Target: lytic cellulose monooxygenase (C4-dehydrogenating), from Dikarya

Target sequence: MHLSSVALGLGLAASVAQGHYVYPGLTSGSVRTPAWTHVRRTVDMYNMAPVQDVTTTAIRCNVDPAFSTKEILTVQAGTEVGFWMQSGISHTGPLFFYLAKVPAGQTAATWDGSGSVWFKIYEEKANTGGSVSWPNAGTSNPKVTLPKSLPNGDYLLRVEHIAMHGAYTLNGAQHYLACGQITVTGGGSGTPGPLVSFPGAYKPTDPGILYNMYASDKTYINPGPKIWLG

Starting nanobody (VHH) sequence: EVQLVESGGGLVQPGRSLTLSCAASGFLSDFYFVGWYRQAPGKQRELVAAIVLKNPYYADSVKGRFTISRDNAKNSIYLQMNSLRPEDTALYYCAANRYGDSYDYWGQGTQVTVSS

Predicted starting complex, target first:
Amino acid sequence: MHLSSVALGLGLAASVAQGHYVYPGLTSGSVRTPAWTHVRRTVDMYNMAPVQDVTTTAIRCNVDPAFSTKEILTVQAGTEVGFWMQSGISHTGPLFFYLAKVPAGQTAATWDGSGSVWFKIYEEKANTGGSVSWPNAGTSNPKVTLPKSLPNGDYLLRVEHIAMHGAYTLNGAQHYLACGQITVTGGGSGTPGPLVSFPGAYKPTDPGILYNMYASDKTYINPGPKIWLG
Amino acid sequence: EVQLVESGGGLVQPGRSLTLSCAASGFLSDFYFVGWYRQAPGKQRELVAAIVLKNPYYADSVKGRFTISRDNAKNSIYLQMNSLRPEDTALYYCAANRYGDSYDYWGQGTQVTVSS
């Protein structure tokens, strides 16, 4: 009888990937930038470990300090911009986009994104009518429409997906994030806000971060500031 | 103004039980987070137990031994500590967060010492 089949089945299950993912490049219309040319290379490409401690500077852009990303993509306000991925989002959890406007004297390629400068432009509502879910499941090209009233200039664009399967323990949520470098044209005179900092915007105990997706009460409250729609 | 005051600490033998209480001077029902932290000598402060919205959360080191509860009518938070061990020896702090505030509220702490 087939004792070798049982051993192969156990070995295969033990080797299943955890679904770790990175965002190597930007998309805008038919444009797809090469890996790590317009998106700051993230530490998790080496060890496949997400950010879990929201109080460290890794929560901002998770930047690999050994690599310098130099290119900036010009995009038009009111159009879609996104990130491409080799594999899709496979964990259950919310997707967010934030922007930070680069101050005078710096560019999107030189600025570290420090300060109370980040505002949210995309968030999702959890579907709690059964097992909790979010609309982003399976996407390999997360994207957002830039608000039409967005002021022109250089920005850091932060994508973040928070995997919730382990979030029932402190620092158990897994933050998959990256920052792209963009210049916005064709915008307007909007006043983005509320502004927050990374770290600063999230507490480890926020109800959208310390969260039990398996509990009978599946109420989910998005972490971070209220969304700015332009 | 909100103040948190812990009580119920003391010296206990290993294997015994102790209940900590935390009295709030304001309406506790306004708080989305209530919790207990502890700090042992020479160690960092750690979250022991919390209620976030309606769901309880526990550190792995205390799961199954400690139970957090809140009584909004009495403006009180409780920590039932069973099967106490010497490594549970610490200064225990009550903490709370509410919507609209950017800062946490903390008590001054109550000492728990577990030794023979």

All structures and outcomes here are computational predictions, and none has been confirmed by experiment.

## Variant 1: L53→V

The binder's L53, in CDR2, rests against target P207 and I221. With valine in its place, the variant underperforms the starting design in silico by a wide margin. No reliable binding pose is predicted. Valine is also hydrophobic, but may be too short to reach both residues. L53 stays.

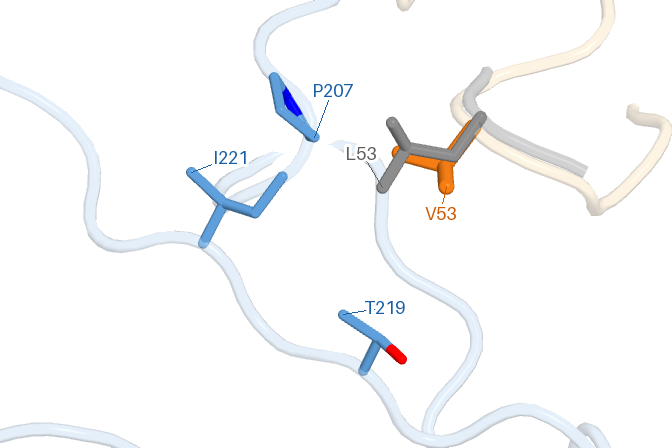
L53→V beside target P207, T219 and I221, with the old side chain in gray, the new one in orange and target residues in blue. Only one of the repeated predictions is pictured each time, with dashes for its possible hydrogen bonds; some don't hold up in repeat predictions, and the text doesn't count them.

## Variant 2: N97→D and Y103→F

In the binder's CDR3, N97 grazes target K203 and T205, while Y103 grazes only K203. The double mutant greatly underperforms the starting design, cannot be placed reliably on the target, and is dropped. Such faint contacts do not reveal whether the added charge or the missing hydroxyl matters.

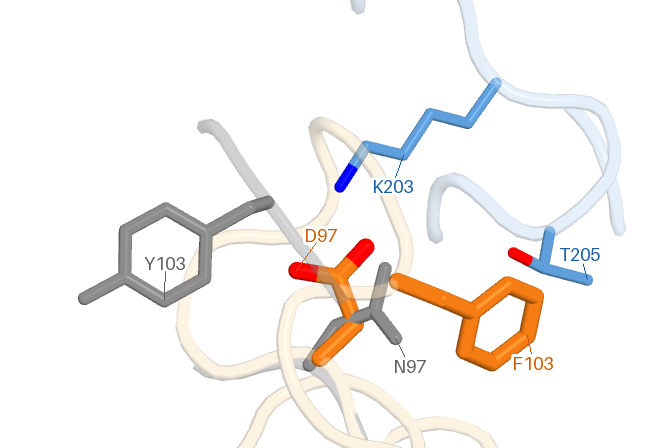
N97→D and Y103→F, laid onto the earlier design's pose, with target K203 and T205.

## Variant 3: V52→A and Y57→I

In CDR2, binder V52 lies against target P207 and L210. Binder Y57 contacts target Y168, L210, Y211 and N212, and hydrogen bonds to the N212 backbone. Shrinking both gives a variant that severely underperforms in silico, so the starting design stands. The pose becomes uncertain, plausibly because less nonpolar surface is left to cover target L210, though either mutation could be responsible.

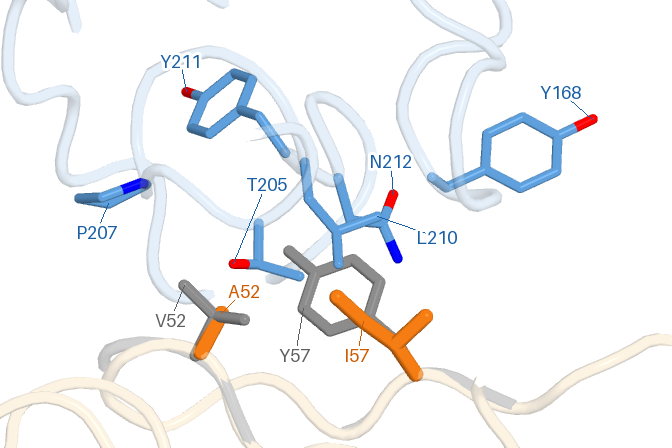
V52→A and Y57→I, laid onto the earlier design's pose, with target Y168, P207, L210, Y211 and N212.

## Variant 4: Y32→S and N97→R

Binder Y32, in CDR1, hydrogen bonds to target D206 and leans on P207, while binder N97 only brushes target K203 and T205. This variant outperforms the starting design in silico and becomes the best design so far, carrying both mutations forward.

S32 keeps just a light touch on target P207. R97 lies along target K203, hydrogen bonds to the backbone and side chain of T205, and forms a salt bridge with D206. Elsewhere, binder L53 gains contact with target T219, and target K203 trades a salt bridge with binder D104 for a backbone hydrogen bond with binder S102. Arginine may take over from tyrosine as a partner for target D206, but neither mutation can be credited alone.

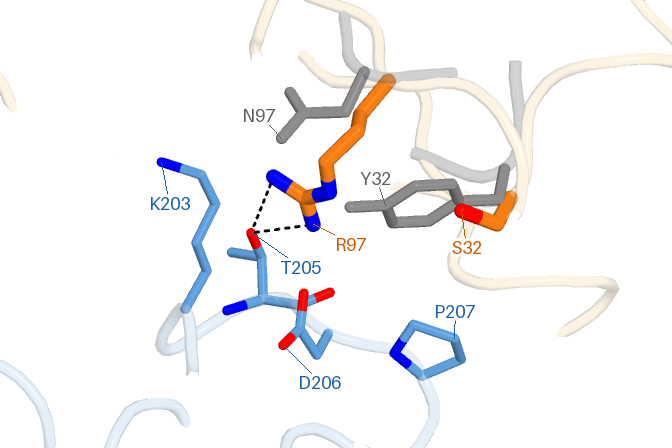
Y32→S and N97→R with target K203, T205, D206 and P207.

## Variant 5: F33→Y and S102→V

Binder F33, in CDR1, sits against target T205, and binder S102, in CDR3, makes a backbone hydrogen bond to target K203. The pair heavily underperforms the best design so far and is discarded. No dependable pose emerges. The added hydroxyl may crowd target T205, or the branched valine may distort CDR3.

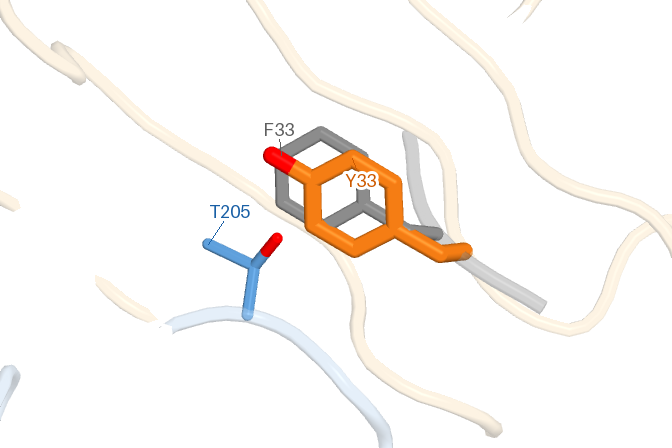
F33→Y next to target T205.

## Variant 6: L28→I

Binder L28, in CDR1, has no consistent contact with the target. In silico, isoleucine performs about level with the best design so far. It makes no lasting contact either, which probably explains the tolerance, although binder L53 loses its contact with target T219. L28 is retained.

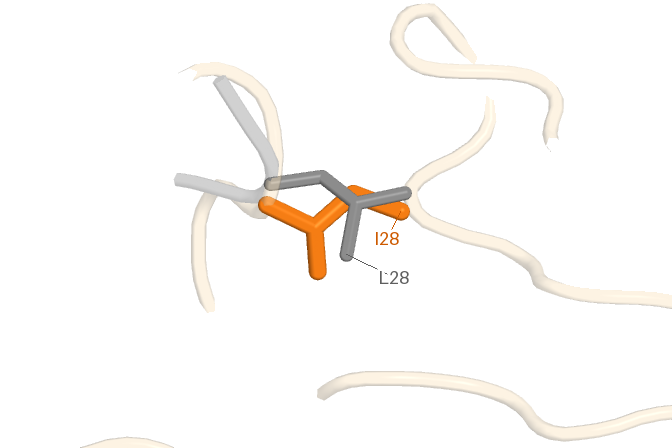
L28→I, with no target residue close enough to draw.

## Variant 7: V52→Y and Y57→F

Binder V52 touches target P207 and L210, and in the best design so far binder Y57 rests on target T169, L170 and L210. The variant underperforms by a large margin, and neither mutation is kept. Its position on the target is unresolved. Tyrosine may be too bulky for the space valine fills, though the paired change cannot establish that.

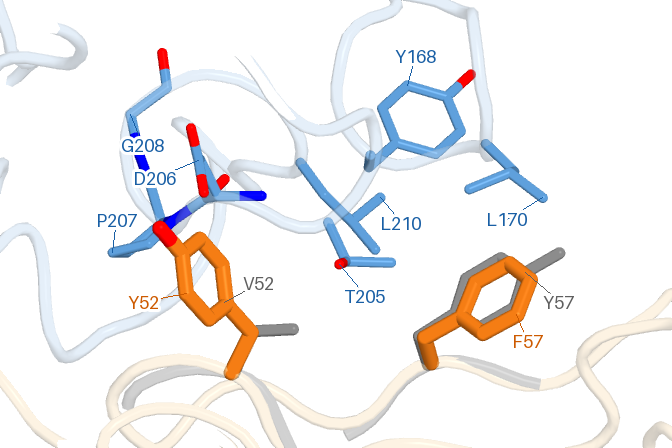
V52→Y and Y57→F, laid onto the earlier design's pose, with target residues including Y168, L170, P207 and L210.

## Variant 8: R97→K and S102→G

Binder R97 engages target K203, T205 and D206, while binder S102 has its backbone hydrogen bond to K203. Together, the mutations make the design underperform sharply in silico, so both are set aside. No trustworthy pose is found. Lysine keeps the charge but may not reproduce arginine's hydrogen bonds, and glycine could loosen the loop.

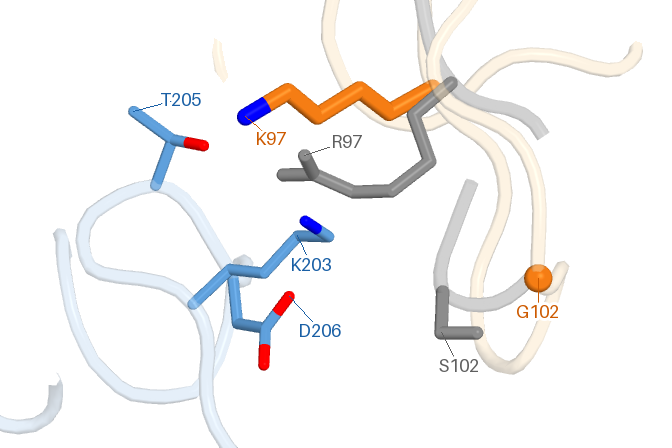
R97→K and S102→G, laid onto the earlier design's pose, with target K203, T205 and D206.

## Variant 9: Y99→I

Binder Y99, in CDR3, presses against target I221. The isoleucine variant outperforms the best design so far in silico and replaces it. I99 only skims target I221, but binder S32 now settles against target P207. The smaller side chain may let neighbouring loops seat better, since its own contact does not explain the gain.

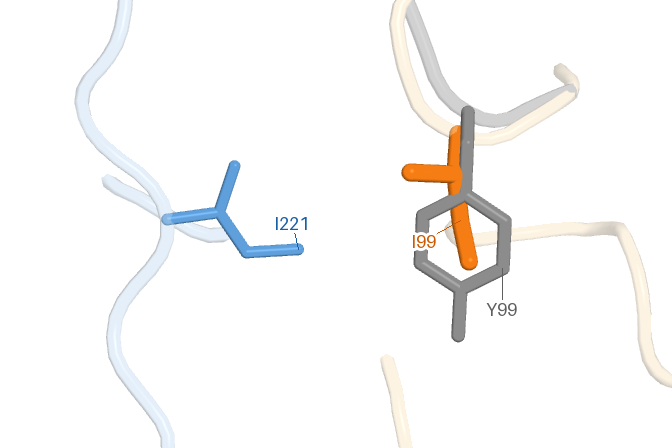
Y99→I beside target I221.

## Variant 10: F33→Y and N55→L

Binder F33 contacts target T205, and binder N55, in CDR2, lightly touches target A215 and D217. This combination strongly underperforms the best design so far and is not kept. The predicted pose is unreliable. F33→Y now appears in two large losses, which casts suspicion on it, although each time another mutation accompanies it.

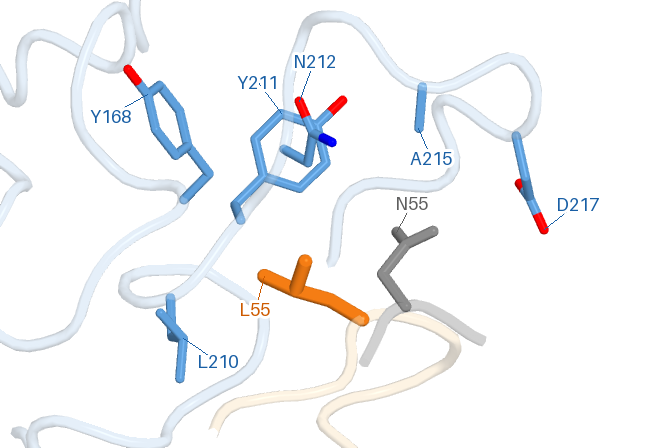
N55→L with target Y168, L210, Y211, N212, A215 and D217.

## Variant 11: R97→I

Binder R97 lies along target K203, hydrogen bonds to T205 and pairs its charge with D206. With isoleucine here, the design underperforms markedly in silico, so R97 stays.

I97 makes only glancing contact with target K203 and T205, and binder S102 loses its backbone hydrogen bond to K203. Binder I99 gains packing against target I221 and binder D104 regains its salt bridge with target K203, without making up the difference. The likely cause is that a nonpolar side chain cannot hydrogen bond to this polar patch.

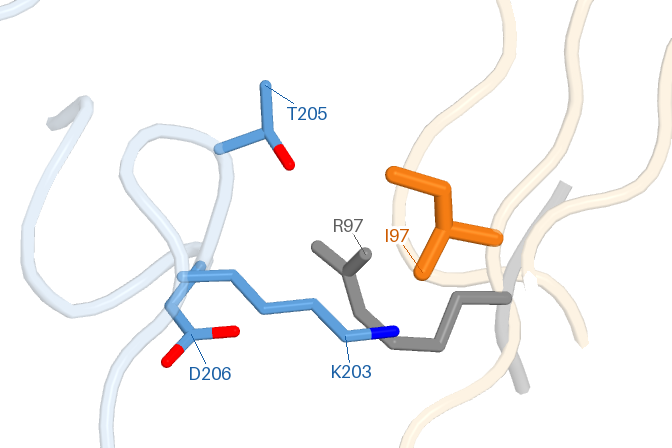
R97→I with target K203, T205 and D206.

## Variant 12: Y57→F and R97→N

Binder Y57 rests on target T169, L170 and L210, and binder R97 engages target K203, T205 and D206. Removing the tyrosine hydroxyl and restoring the original asparagine yields a variant that outperforms the best design so far in silico. Both mutations are carried forward.

F57 nestles against target Y168, L210, Y211 and N212. N97 keeps contact with target K203 and a hydrogen bond to T205. Binder R98 replaces S102 in making a backbone hydrogen bond to target K203, and binder I99 now meets target P207 and I221. The salt bridges from binder R97 to target D206 and from binder K54 to target D217 are gone. Closer nonpolar packing may outweigh those losses, though the two mutations' shares cannot be separated. The result also points to V52→Y as the likelier problem in variant 7.

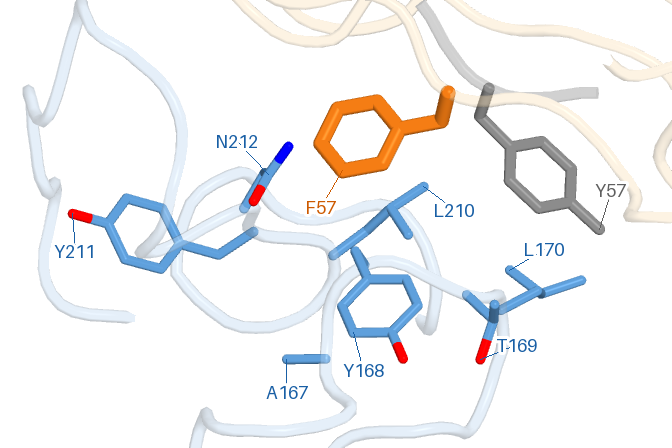
Y57→F among target A167, Y168, T169, L170, L210, Y211 and N212.

## Variant 13: N55→S and I99→L

Binder N55 now hydrogen bonds to the backbone of target D217, and binder I99 covers target P207 and I221. The variant underperforms the best design so far in silico and is dropped.

L99 keeps the same partners, but S55 has no stable contact. Target K203 loses its contacts with binder N97 and R98 and pairs with binder D104. Serine is perhaps too short to reach target D217, although leucine's different branching could also shift CDR3.

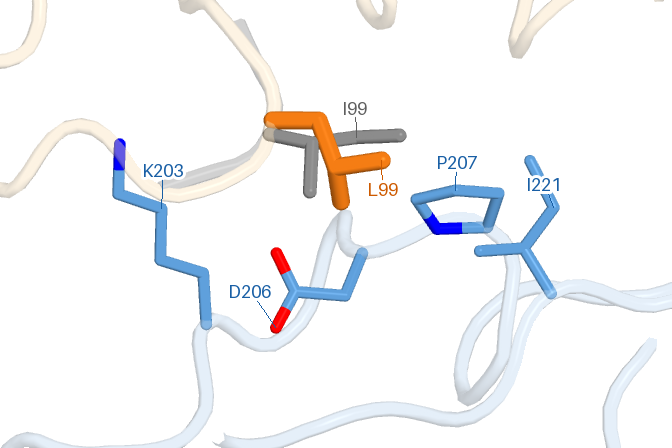
I99→L with target K203, D206, P207 and I221.

## Variant 14: N97→D and I99→K

Binder N97 touches target K203 and hydrogen bonds to T205, while binder I99 sits against target P207 and I221. Placing charges at both positions makes the variant underperform by a wide margin, and neither mutation is adopted.

D97 preserves asparagine's contacts and adds a salt bridge with target K203, which also pairs with binder D104. K99 merely brushes target I221 and N222. Lost nonpolar packing at position 99 is a plausible cause, but aspartate may contribute, as it also features in variant 2.

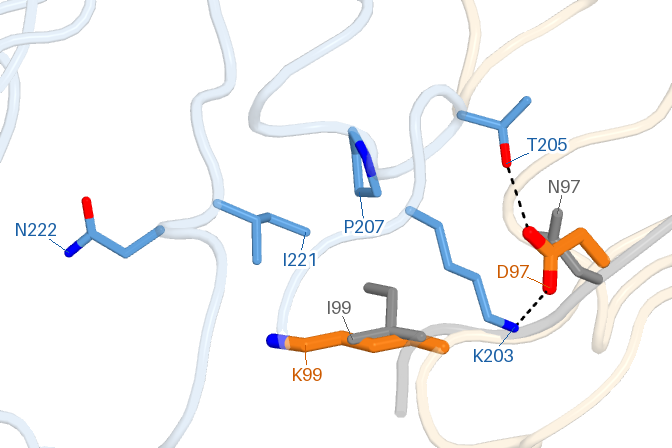
N97→D and I99→K with target K203, T205, P207, I221 and N222.

## The final design

Variant 12 is the best overall. It differs from the start by Y32→S, Y57→F and Y99→I, far outperforms it in silico, and has a confidently predicted interface.

Final sequence: EVQLVESGGGLVQPGRSLTLSCAASGFLSDFSFVGWYRQAPGKQRELVAAIVLKNPFYADSVKGRFTISRDNAKNSIYLQMNSLRPEDTALYYCAANRIGDSYDYWGQGTQVTVSS

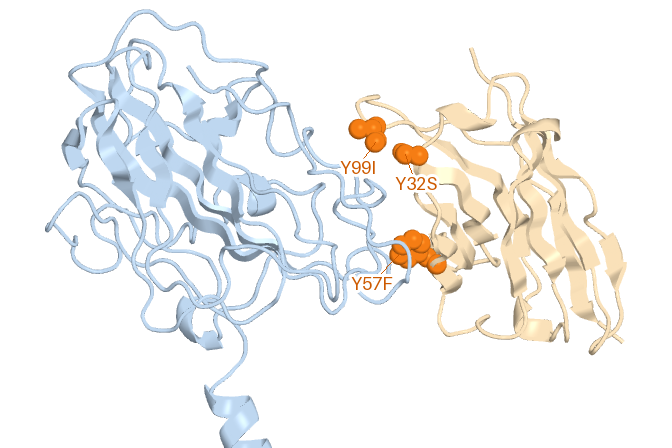
The final complex, with the target in pale blue, the binder in pale orange and side chains that differ from the start as orange spheres.

## What the predictions favor

The predictions favor closely fitted nonpolar side chains against the target's loops. Binder V52, L53 and I99 surround target P207 and reach L210 or I221, while binder F57 lays an aromatic ring against target Y168, L210, Y211 and N212. Binder F33 covers target T205, framework L47 meets target L170, and the small binder S32 fits beside target P207.

Polar groups complete the modelled interface. Binder N55 reaches the backbone of target D217, and binder R98 and D101 make backbone hydrogen bonds to target K203. Binder position 97 appears to need a hydrogen bond to target T205, supplied in the better designs by asparagine or arginine.

The clearest things to avoid in the binder are shortening L53 to valine and placing isoleucine at 97. Paired mutations argue more tentatively against resizing V52, tyrosine at 33, replacing N55, losing the ring at 57, aspartate at 97 and lysine at 99. Extra salt bridges to target K203 do not by themselves signal stronger predicted binding.